# Antibody Fv variants against an Alicyclobacillus peptidase A2 domain-containing protein

The target was a peptidase A2 domain-containing protein from Alicyclobacillus.

Target sequence: MSMAIYRGAIQNDTFYFAPLINGTRVHRMILDTGAFELTFTQKVANQLGLPNLGPIQVGGVGGTAQAYRSECEIEINGNRFPKTPCIVDPSFTEGSGLFGLRFFLENKIMLQLDPVKQTLTVSRA

Starting Fv, numbered sequentially along each chain: VH: EVQLVQSGAEVKKPGSSVKVSCKASGYSFIYSSIHWVRQAPGQGLEWIGEILPAVNLIKYNQKFKDRATLTVDKSTSTAYMELSSLRSEDTAVYYCARNDLRYYYSGMVVWGQGTLVTVSS VL: DIQMTQSPSSVSASVGDRVTITCKASQSVSRYRAWYQQKPGKSPKLLIYKAGNLASGVPSRFSDSGSGTDFTLTISSLQPEDFATYFCQQSSLLSWTFGGGTKVEIK

Folding the sequences together gives this model.
Amino acid sequence: MSMAIYRGAIQNDTFYFAPLINGTRVHRMILDTGAFELTFTQKVANQLGLPNLGPIQVGGVGGTAQAYRSECEIEINGNRFPKTPCIVDPSFTEGSGLFGLRFFLENKIMLQLDPVKQTLTVSRA
Amino acid sequence: EVQLVQSGAEVKKPGSSVKVSCKASGYSFIYSSIHWVRQAPGQGLEWIGEILPAVNLIKYNQKFKDRATLTVDKSTSTAYMELSSLRSEDTAVYYCARNDLRYYYSGMVVWGQGTLVTVSS
Amino acid sequence: DIQMTQSPSSVSASVGDRVTITCKASQSVSRYRAWYQQKPGKSPKLLIYKAGNLASGVPSRFSDSGSGTDFTLTISSLQPEDFATYFCQQSSLLSWTFGGGTKVEIK
């Protein structure tokens, strides 16, 4: 069943959309089906009040970059997903962050991307 | 540990359809995406599409979007590629290949053995 | 769609030679690229993914270098088992695209 339709934009084979996170519509999140973790820039993490729940190392150019674990609440059409794991990566600066597949996989949320309409439809199985 | 075993070779007439199967064995099917790639005789590799079974996301090469259908039977861990309105230029070896979604852009790590589809009058 | 142009289409080389194969993408693919090796009658084999990562069991004589629009596979010292056809590949949200291939032949 459809839970929501995100109207976004496709630019250079990249889909940008605005999910509702910690009560805030976060614009220019990147749907990244090649990424696992939900990841935010430091700027957006500050705006969302994301807690630092311990360090994690991530790979980067020239060596390991340090990031930290966090958690947030994702809301889809009134359905709340509290304590959703995410990462804050201070070295990441594109858009607001990457929306990887972990959240969808772990919550059994199905995806339909329409590149002509530039929409992402999410639904429960 | 993961293997992809494809269905056998097929000979088809122009205008018909073919459905190639790709049975996956091994753990972590939910973290897999399955690609379909073809190779005409003496030619390079051509991507047909990708299916992500756990999130039911399907991507098609625009060239094939009106003729190709990718499906999965989760109960048997089998992916299918159906190509309709066959033409002689569709004669090729068709491969399935697996990407592991947990390892960012890991590429097509595991490939099936290939299925020769011959389209002739 | 991202267009991938691979050159040369073939190269004649001897064991021990340094071989380079180049791909150009119509727009930047960043590090989201891979290289495959294919021998006659066999399925392709992943060599390199995400620009600089060697797949399991791939020897260190294989490497990727370059930018998101112009990148190169290098075989630093060609071995007898390296005579094969090589393909570059890009991945994006909407599509995956292969280069046309480069056949590496015995001189």
């Amino acid at each position: 069943m459809s839970m929501a339709i995100y109207r976004g934009a496709i630019q250079n084979d990249t889909f940008y959309f605005a999910p509702l996170i910690n009560g805030t519509r976060v614009h220019r999140m990147i749907l990244d089906t090649g990424a696992f973790e939900l990841t935010f820039t430091q700027k957006v993490a500050n705006q969302l009040g994301l807690p630092n729940l311990g360090p994690i190392q991530v790979g980067g150019v020239g060596g390991t970059a340090q990031a930290y674990r966090s958690e947030c609440e994702i809301e889809i059409n009134g359905n709340r997903f509290p304590k959703t794991p995410c990462i804050v990566d201070p070295s990441f600066t594109e858009g607001s962050g990457l929306f990887g597949l972990r959240f969808f996989l772990e919550n059994k949320i199905m995806l339909q991307l329409d590149p002509v309409k530039q929409t992402l439809t999410v639904s429960r199985a | 540990e993961v293997q992809l075993v494809q269905s056998g070779a097929e000979v088809k007439k122009p205008g018909s359809s073919v459905k190639v199967s790709c049975k996956a064995s091994g753990y972590s099917f939910i973290y897999s995406s399955i690609h379909w790639v073809r190779q005409a005789p003496g030619q390079g590799l051509e991507w047909i599409g990708e299916i992500l079974p756990a999130v039911n996301l399907i991507k098609y090469n625009q060239k094939f979007k009106d003729r190709a259908t990718l499906t999965v039977d989760k109960s048997t861990s089998t992916a299918y590629m159906e190509l309709s309105s066959l033409r002689s230029e569709d004669t090729a070896v068709y491969y399935c290949a697996r990407n592991d979604l947990r390892y960012y852009y890991s590429g097509m790590v595991v490939w099936g053995q290939g299925t020769l589809v011959t389209v002739s009058s | 769609d991202i267009q991938m142009t691979q050159s040369p289409s073939s190269v004649s080389a001897s064991v021990g030679d340094r071989v380079t194969i180049t791909c150009k993408a119509s727009q930047s693919v960043s590090r989201y690229r891979a290289w495959y090796q294919q021998k006659p009658g066999k399925s392709p084999k992943l060599l390199i993914y995400k620009a600089g990562n060697l797949a399991s069991g791939v020897p260190s004589r294989f490497s990727d270098s370059g930018s998101g629009t112009d990148f190169t596979l290098t075989i630093s010292s060609l071995q007898p088992e390296d005579f094969a056809t090589y393909f570059c590949q890009q991945s994006s949200l909407l599509s995956w695209t292969f280069g046309g291939g480069t056949k590496v032949e015995i001189k």

All structures and changes in binding described here were computed, not measured.

## The heavy-chain loops and CDR-L3

Step 1 combined VH V55Y in CDR-H2 with VL S92N in CDR-L3. VH Val55 had rested against target Leu105 and Leu111, sharing a backbone hydrogen bond with the latter, while VL Ser92 had hydrogen-bonded to target Asp13. Predicted binding was much weaker, and no reliable complex emerged. Tyrosine may have been too bulky for the leucine patch, but neither substitution was tested alone.

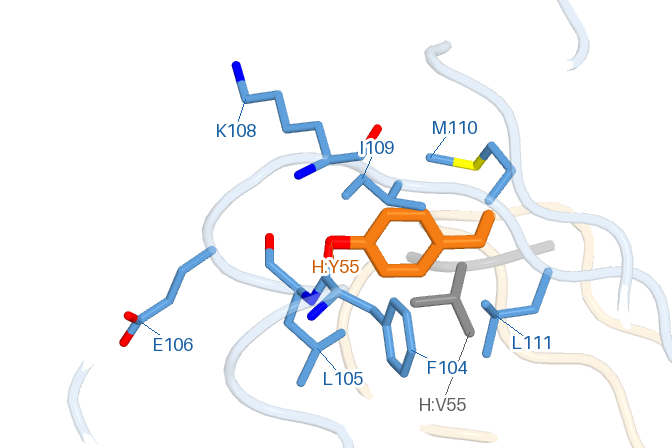
VH V55Y overlaid on the earlier pose near target Leu105 and Leu111, with the old side chain gray, the new one orange and target residues blue. Throughout, dashed lines are the polar contacts of just the one model drawn; some don't hold up in repeat predictions, and the text doesn't count them.

Step 2 made VH S106Y in CDR-H3, where serine had no consistent target contact. The substitution was predicted to weaken binding greatly, leaving the Fv's placement uncertain. No lost serine contact explained this, although the large ring may have disturbed the loop.

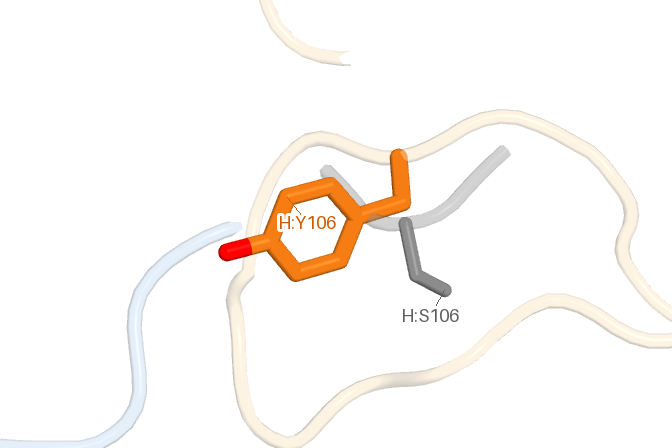
VH S106Y overlaid on the earlier pose, with no target residue close enough to show.

Step 3 introduced VH Y104E, replacing a CDR-H3 tyrosine that lay against target Phe36. Predicted binding became much stronger, and this variant became the working design. The glutamate only grazed target Phe36 and Glu37, so its contacts did not account for the gain. A flexible polar side chain may have suited this target loop better than a ring.

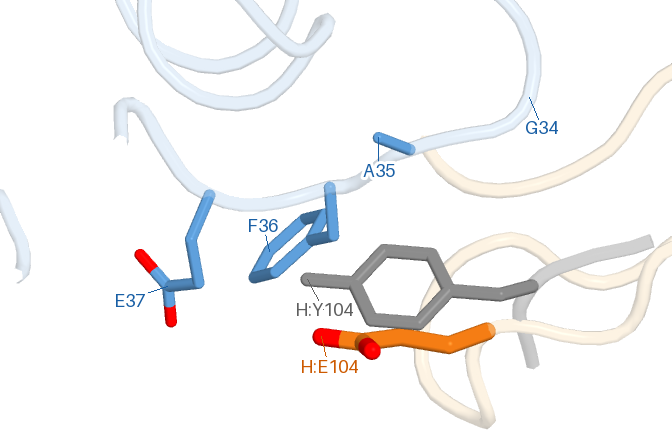
VH Y104E beside target Gly34, Ala35, Phe36 and Glu37.

In step 4, VL S92T altered the serine that touched and hydrogen-bonded to target Asp13. Predicted binding was essentially unchanged, and serine was retained. Threonine preserved both interactions, presumably because it also carries a hydroxyl. Elsewhere, VL Ile2 met target Asp13, while VH Leu57 lost contact with target Leu111.

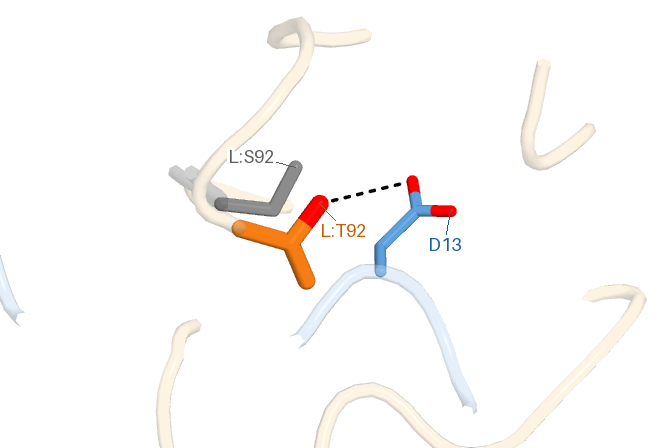
VL S92T beside target Asp13.

Step 5 paired VH Y31R in CDR-H1 with VL L93V in CDR-L3. VH Tyr31 had contacted target Phe36 and Leu105, and VL Leu93 had nestled among target Phe15, Leu31, Thr33 and Leu113. The pair was predicted to weaken binding sharply and gave no dependable pose. Placing a charge against nonpolar residues, shortening the leucine, or both could have been responsible.

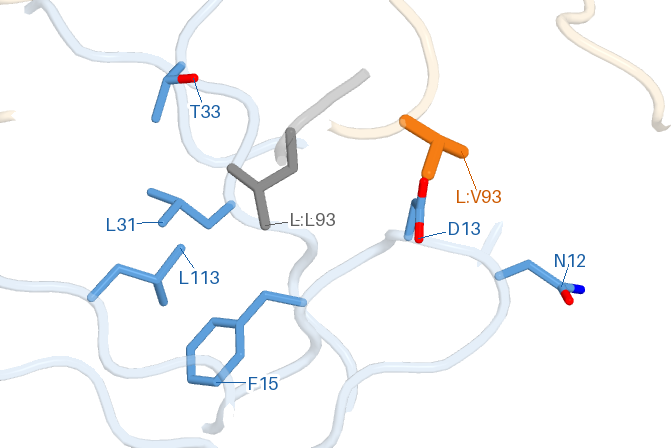
VL L93V overlaid on the earlier pose near target Phe15, Leu31, Thr33 and Leu113.

Step 6 tested VH V55D alone. In the working design, the valine touched target Phe104, Leu105 and Leu111 and kept its backbone hydrogen bond. Predicted binding was far weaker, with no trustworthy placement of the Fv. Burying a carboxylate in this hydrophobic patch probably cost hydration without supplying a compensating partner.

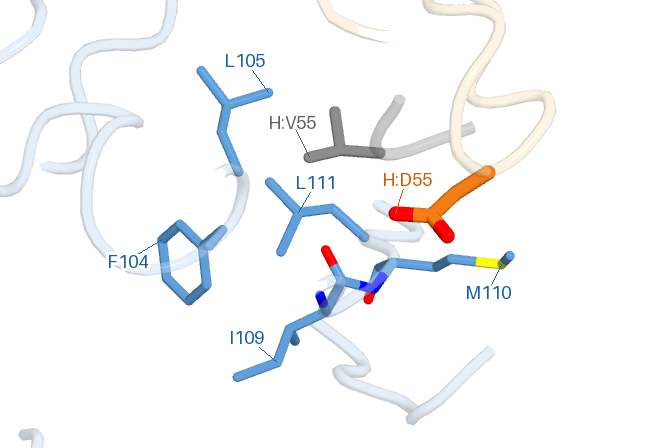
VH V55D overlaid on the earlier pose near target Phe104, Leu105 and Leu111.

Step 7 joined VH L101N to VL L93Q. VH Leu101, in CDR-H3, had touched the target's own Leu101, while VL Leu93 had occupied the site around target Phe15, Leu31 and Leu113. Predicted binding weakened greatly, and the complex could not be modelled with confidence. Both substitutions put polar amides where leucines had met nonpolar surface, a likely penalty that could not be apportioned between them.

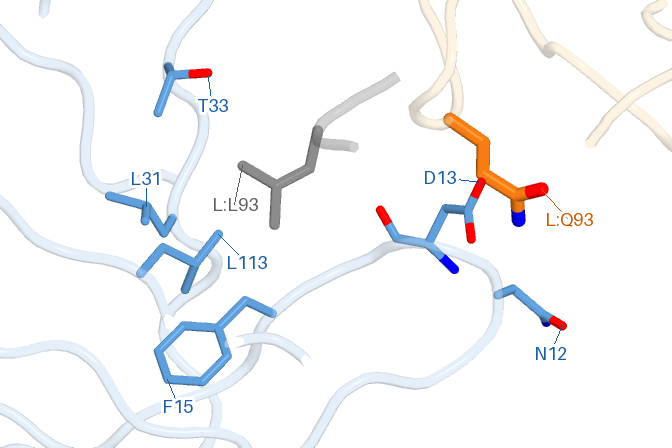
VL L93Q overlaid on the earlier pose near target Phe15, Leu31 and Leu113.

Step 8, VH A54G, removed a CDR-H2 methyl group from a residue that only brushed target Leu105 and Met110. It was predicted to strengthen binding and was carried forward. Glycine made the same faint contacts, but VL Leu93 gained a backbone hydrogen bond with target Asp13 and VL Leu94 reached target Ile10, while VH Leu57 left target Leu111. The smaller, more flexible residue may have let the whole Fv settle differently.

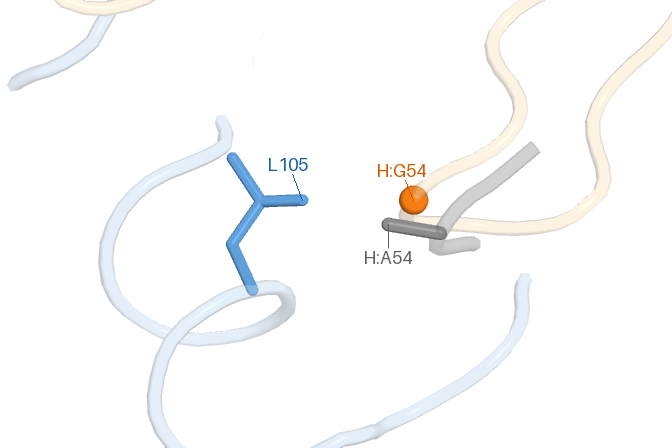
VH A54G beside target Leu105.

## The light-chain loops

Step 9 made VL G52I at a CDR-L2 glycine with no persistent target contact. Predicted binding was much weaker. Isoleucine found no partner either, and the Fv shifted: VL Ser92 lost its packing against target Asp13, and VL Leu93 lost both its backbone bond to that residue and its contact with target Leu31. The effect seemed indirect, perhaps because a branched side chain distorted the loop.

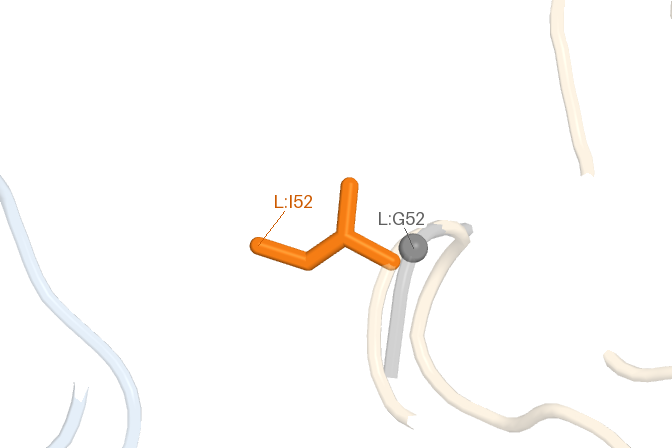
VL G52I with the earlier binder overlaid on the new pose and no target residue close enough to show.

In step 10, VL Y32L replaced a CDR-L1 tyrosine that lightly touched target Asp32, Glu94 and Leu98. This was predicted to weaken binding severely. Leucine held no stable contact, and the Fv moved, breaking the hydrogen bonds from VL Ser92 and Leu93 to target Asp13 and separating VH Leu101 from target Leu101. A purely nonpolar side chain probably suited this partly acidic surface poorly.

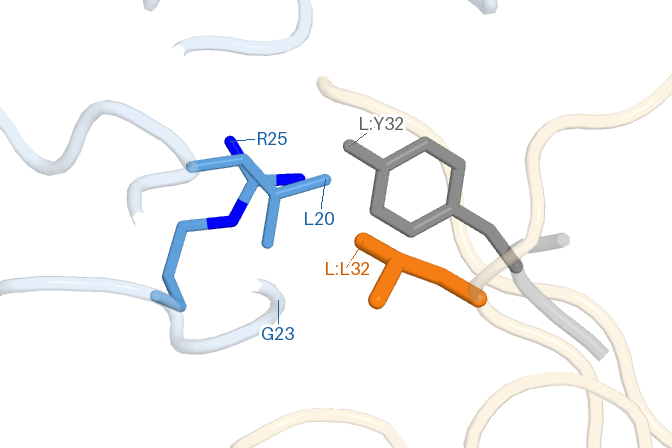
VL Y32L with the earlier binder overlaid on the new pose, near target Leu20, Gly23 and Arg25.

Step 11 changed the neighbouring residue with VL R31H. The arginine had leaned against target Phe92. Much weaker predicted binding followed. In the altered pose, histidine had no lasting contact, VL Leu93 lost its backbone bond to target Asp13, and VL Leu94 left target Ile10. Histidine, shorter and mostly neutral, may have lacked the necessary reach or charge.

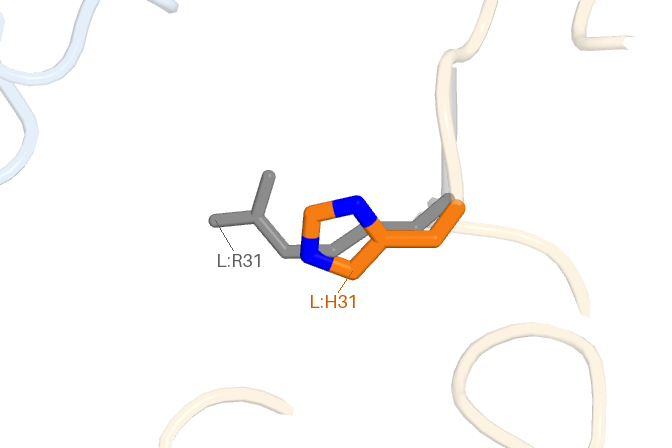
VL R31H with the earlier binder overlaid on the new pose and no target residue within drawing range.

Step 12, VL Y32R, returned to the tyrosine bordering target Asp32, Glu94 and Leu98. Predicted binding stayed about the same, so the working design kept tyrosine. Arginine skimmed target Thr14 and Asp32. Compared with the leucine variant, this suggested that the position favored a long side chain with a hydrogen-bonding tip.

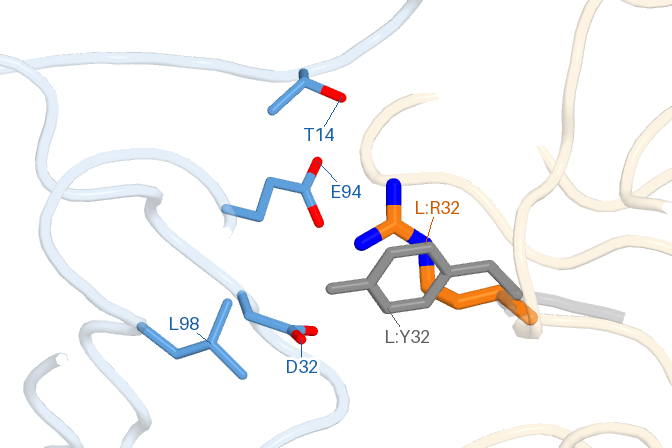
VL Y32R near target Thr14, Asp32, Glu94 and Leu98.

Step 13 introduced VL S92D at the serine hydrogen-bonded to target Asp13. The substitution was predicted to weaken binding greatly, and no reliable pose was found. Repulsion between the two carboxylates was a likely cause. The tolerance of threonine, along with the result for the asparagine-containing pair, was consistent with a preference for a small hydroxyl-bearing residue.

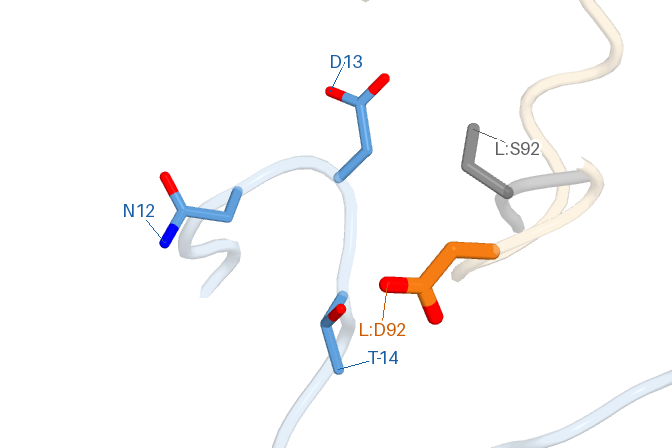
VL S92D overlaid on the earlier pose near target Asn12, Asp13 and Thr14.

## CDR-H2 and the light-chain rim

Step 14 combined VH L52I in CDR-H2 with VL A51G in CDR-L2. VH Leu52 had made only glancing contact with target Thr33 and Leu101, and VL Ala51 had no regular partner on the target. Predicted binding was stronger, and both substitutions entered the working design. VH Ile52 now sat against target Leu101, and VL Gly51 just reached target Gly62. VH Leu57 regained target Leu111, although VL Leu93 lost its backbone bond to target Asp13. Closer hydrophobic packing by CDR-H2 was a plausible explanation, but the glycine could also have been responsible.

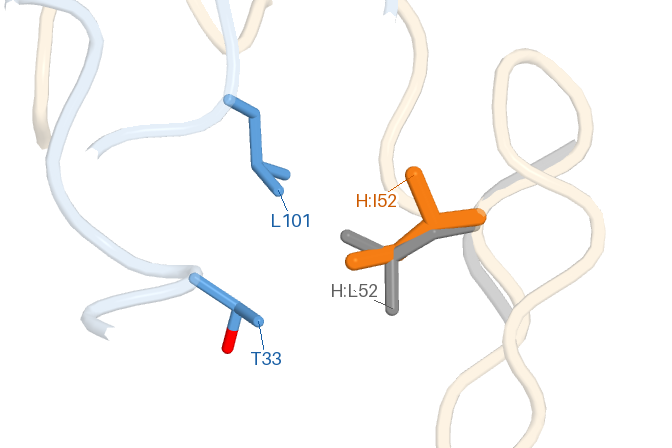
VH L52I beside target Thr33 and Leu101.

Step 15 paired VH G54I with VL S30V in CDR-L1. VH Gly54 had grazed target Leu105, Ile109 and Met110, whereas VL Ser30 had no sustained contact. Predicted binding was weaker, and the pair was dropped. VH Ile54 met target Leu105 and VL Val30 met target Val61, but VH Ile52 lost target Leu101. Bulk at VH position 54 may have displaced the loop, in keeping with the earlier advantage of glycine over alanine, though the valine's part was unresolved.

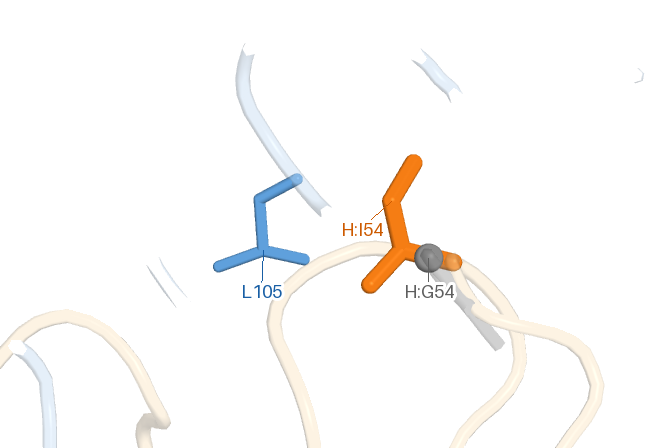
VH G54I beside target Leu105.

Step 16, VH V55I, enlarged the valine lying against target Phe104, Leu105 and Leu111. Predicted binding hardly changed, and valine stayed. Isoleucine kept those contacts and the backbone bond, and also reached target Leu101, which VH Ile52 no longer touched. VH Tyr31 exchanged its contact with target Leu105 for a hydrogen bond to target Glu106. The gains and losses appeared to cancel.

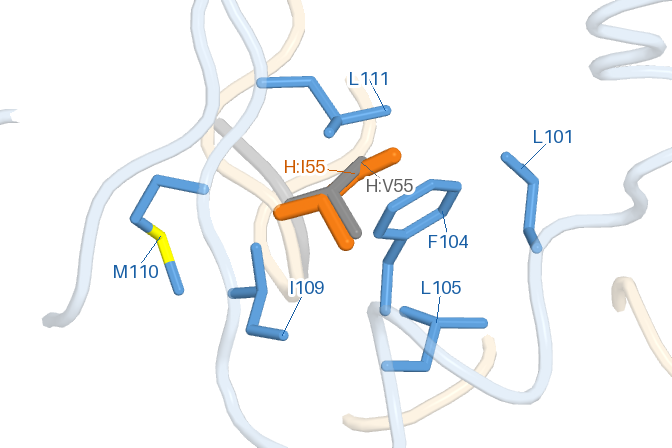
VH V55I among target Leu101, Phe104, Leu105 and Leu111.

## The whole interface

The best design was the variant from step 14, carrying VH L52I/A54G/Y104E and VL A51G. Its predicted binding was much stronger than that of the starting Fv, and its interface was modelled with confidence.

Final Fv: VH: EVQLVQSGAEVKKPGSSVKVSCKASGYSFIYSSIHWVRQAPGQGLEWIGEIIPGVNLIKYNQKFKDRATLTVDKSTSTAYMELSSLRSEDTAVYYCARNDLRYEYSGMVVWGQGTLVTVSS VL: DIQMTQSPSSVSASVGDRVTITCKASQSVSRYRAWYQQKPGKSPKLLIYKGGNLASGVPSRFSDSGSGTDFTLTISSLQPEDFATYFCQQSSLLSWTFGGGTKVEIK

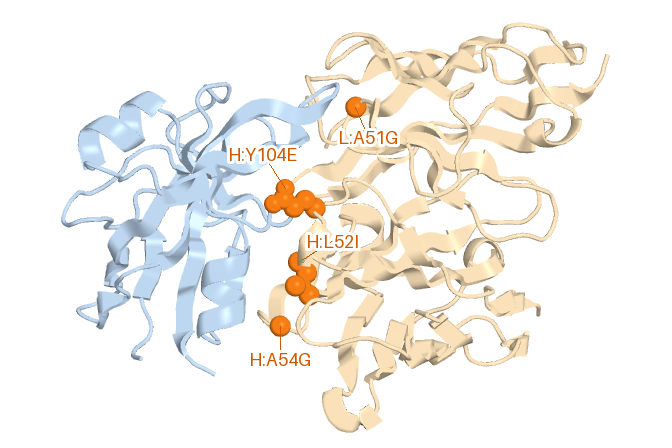
The final complex, with the target pale blue, the binder pale orange and side chains that differ from the start as orange spheres.

The predictions favored a binder that covered two hydrophobic patches. On the target surface formed by Leu101, Phe104, Leu105 and Leu111, they favored aliphatic residues at VH positions 52, 55, 57 and 101, with valine or isoleucine at 55 and glycine beside it at 54. VH Tyr31 bridged from this patch to target Phe36. The second patch, target Phe15, Leu31 and Leu113, accommodated VL Leu93, with VL Leu94 alongside on target Ile10 and Pro115.

Polar contacts surrounded these patches. In the final model, VH Glu104 hydrogen-bonded to the backbone of target Phe36 and Glu37, a possible reason for its advantage over tyrosine, and VH Lys59 bonded to target Thr33. Target Asp13 was best matched by serine or threonine at VL position 92. Target Asp32 formed a salt bridge with VL Arg31 and a hydrogen bond with VL Tyr32, where arginine had also been tolerated.

The predictions disfavored aspartate at VH 55 or VL 92, histidine at VL 31 and leucine at VL 32. Paired substitutions suggested, less directly, avoiding polar replacements for the contacting leucines and large residues at VH 54 and 55. Small side chains were also preferred at VH 106 and VL 52, even though neither position steadily touched the target.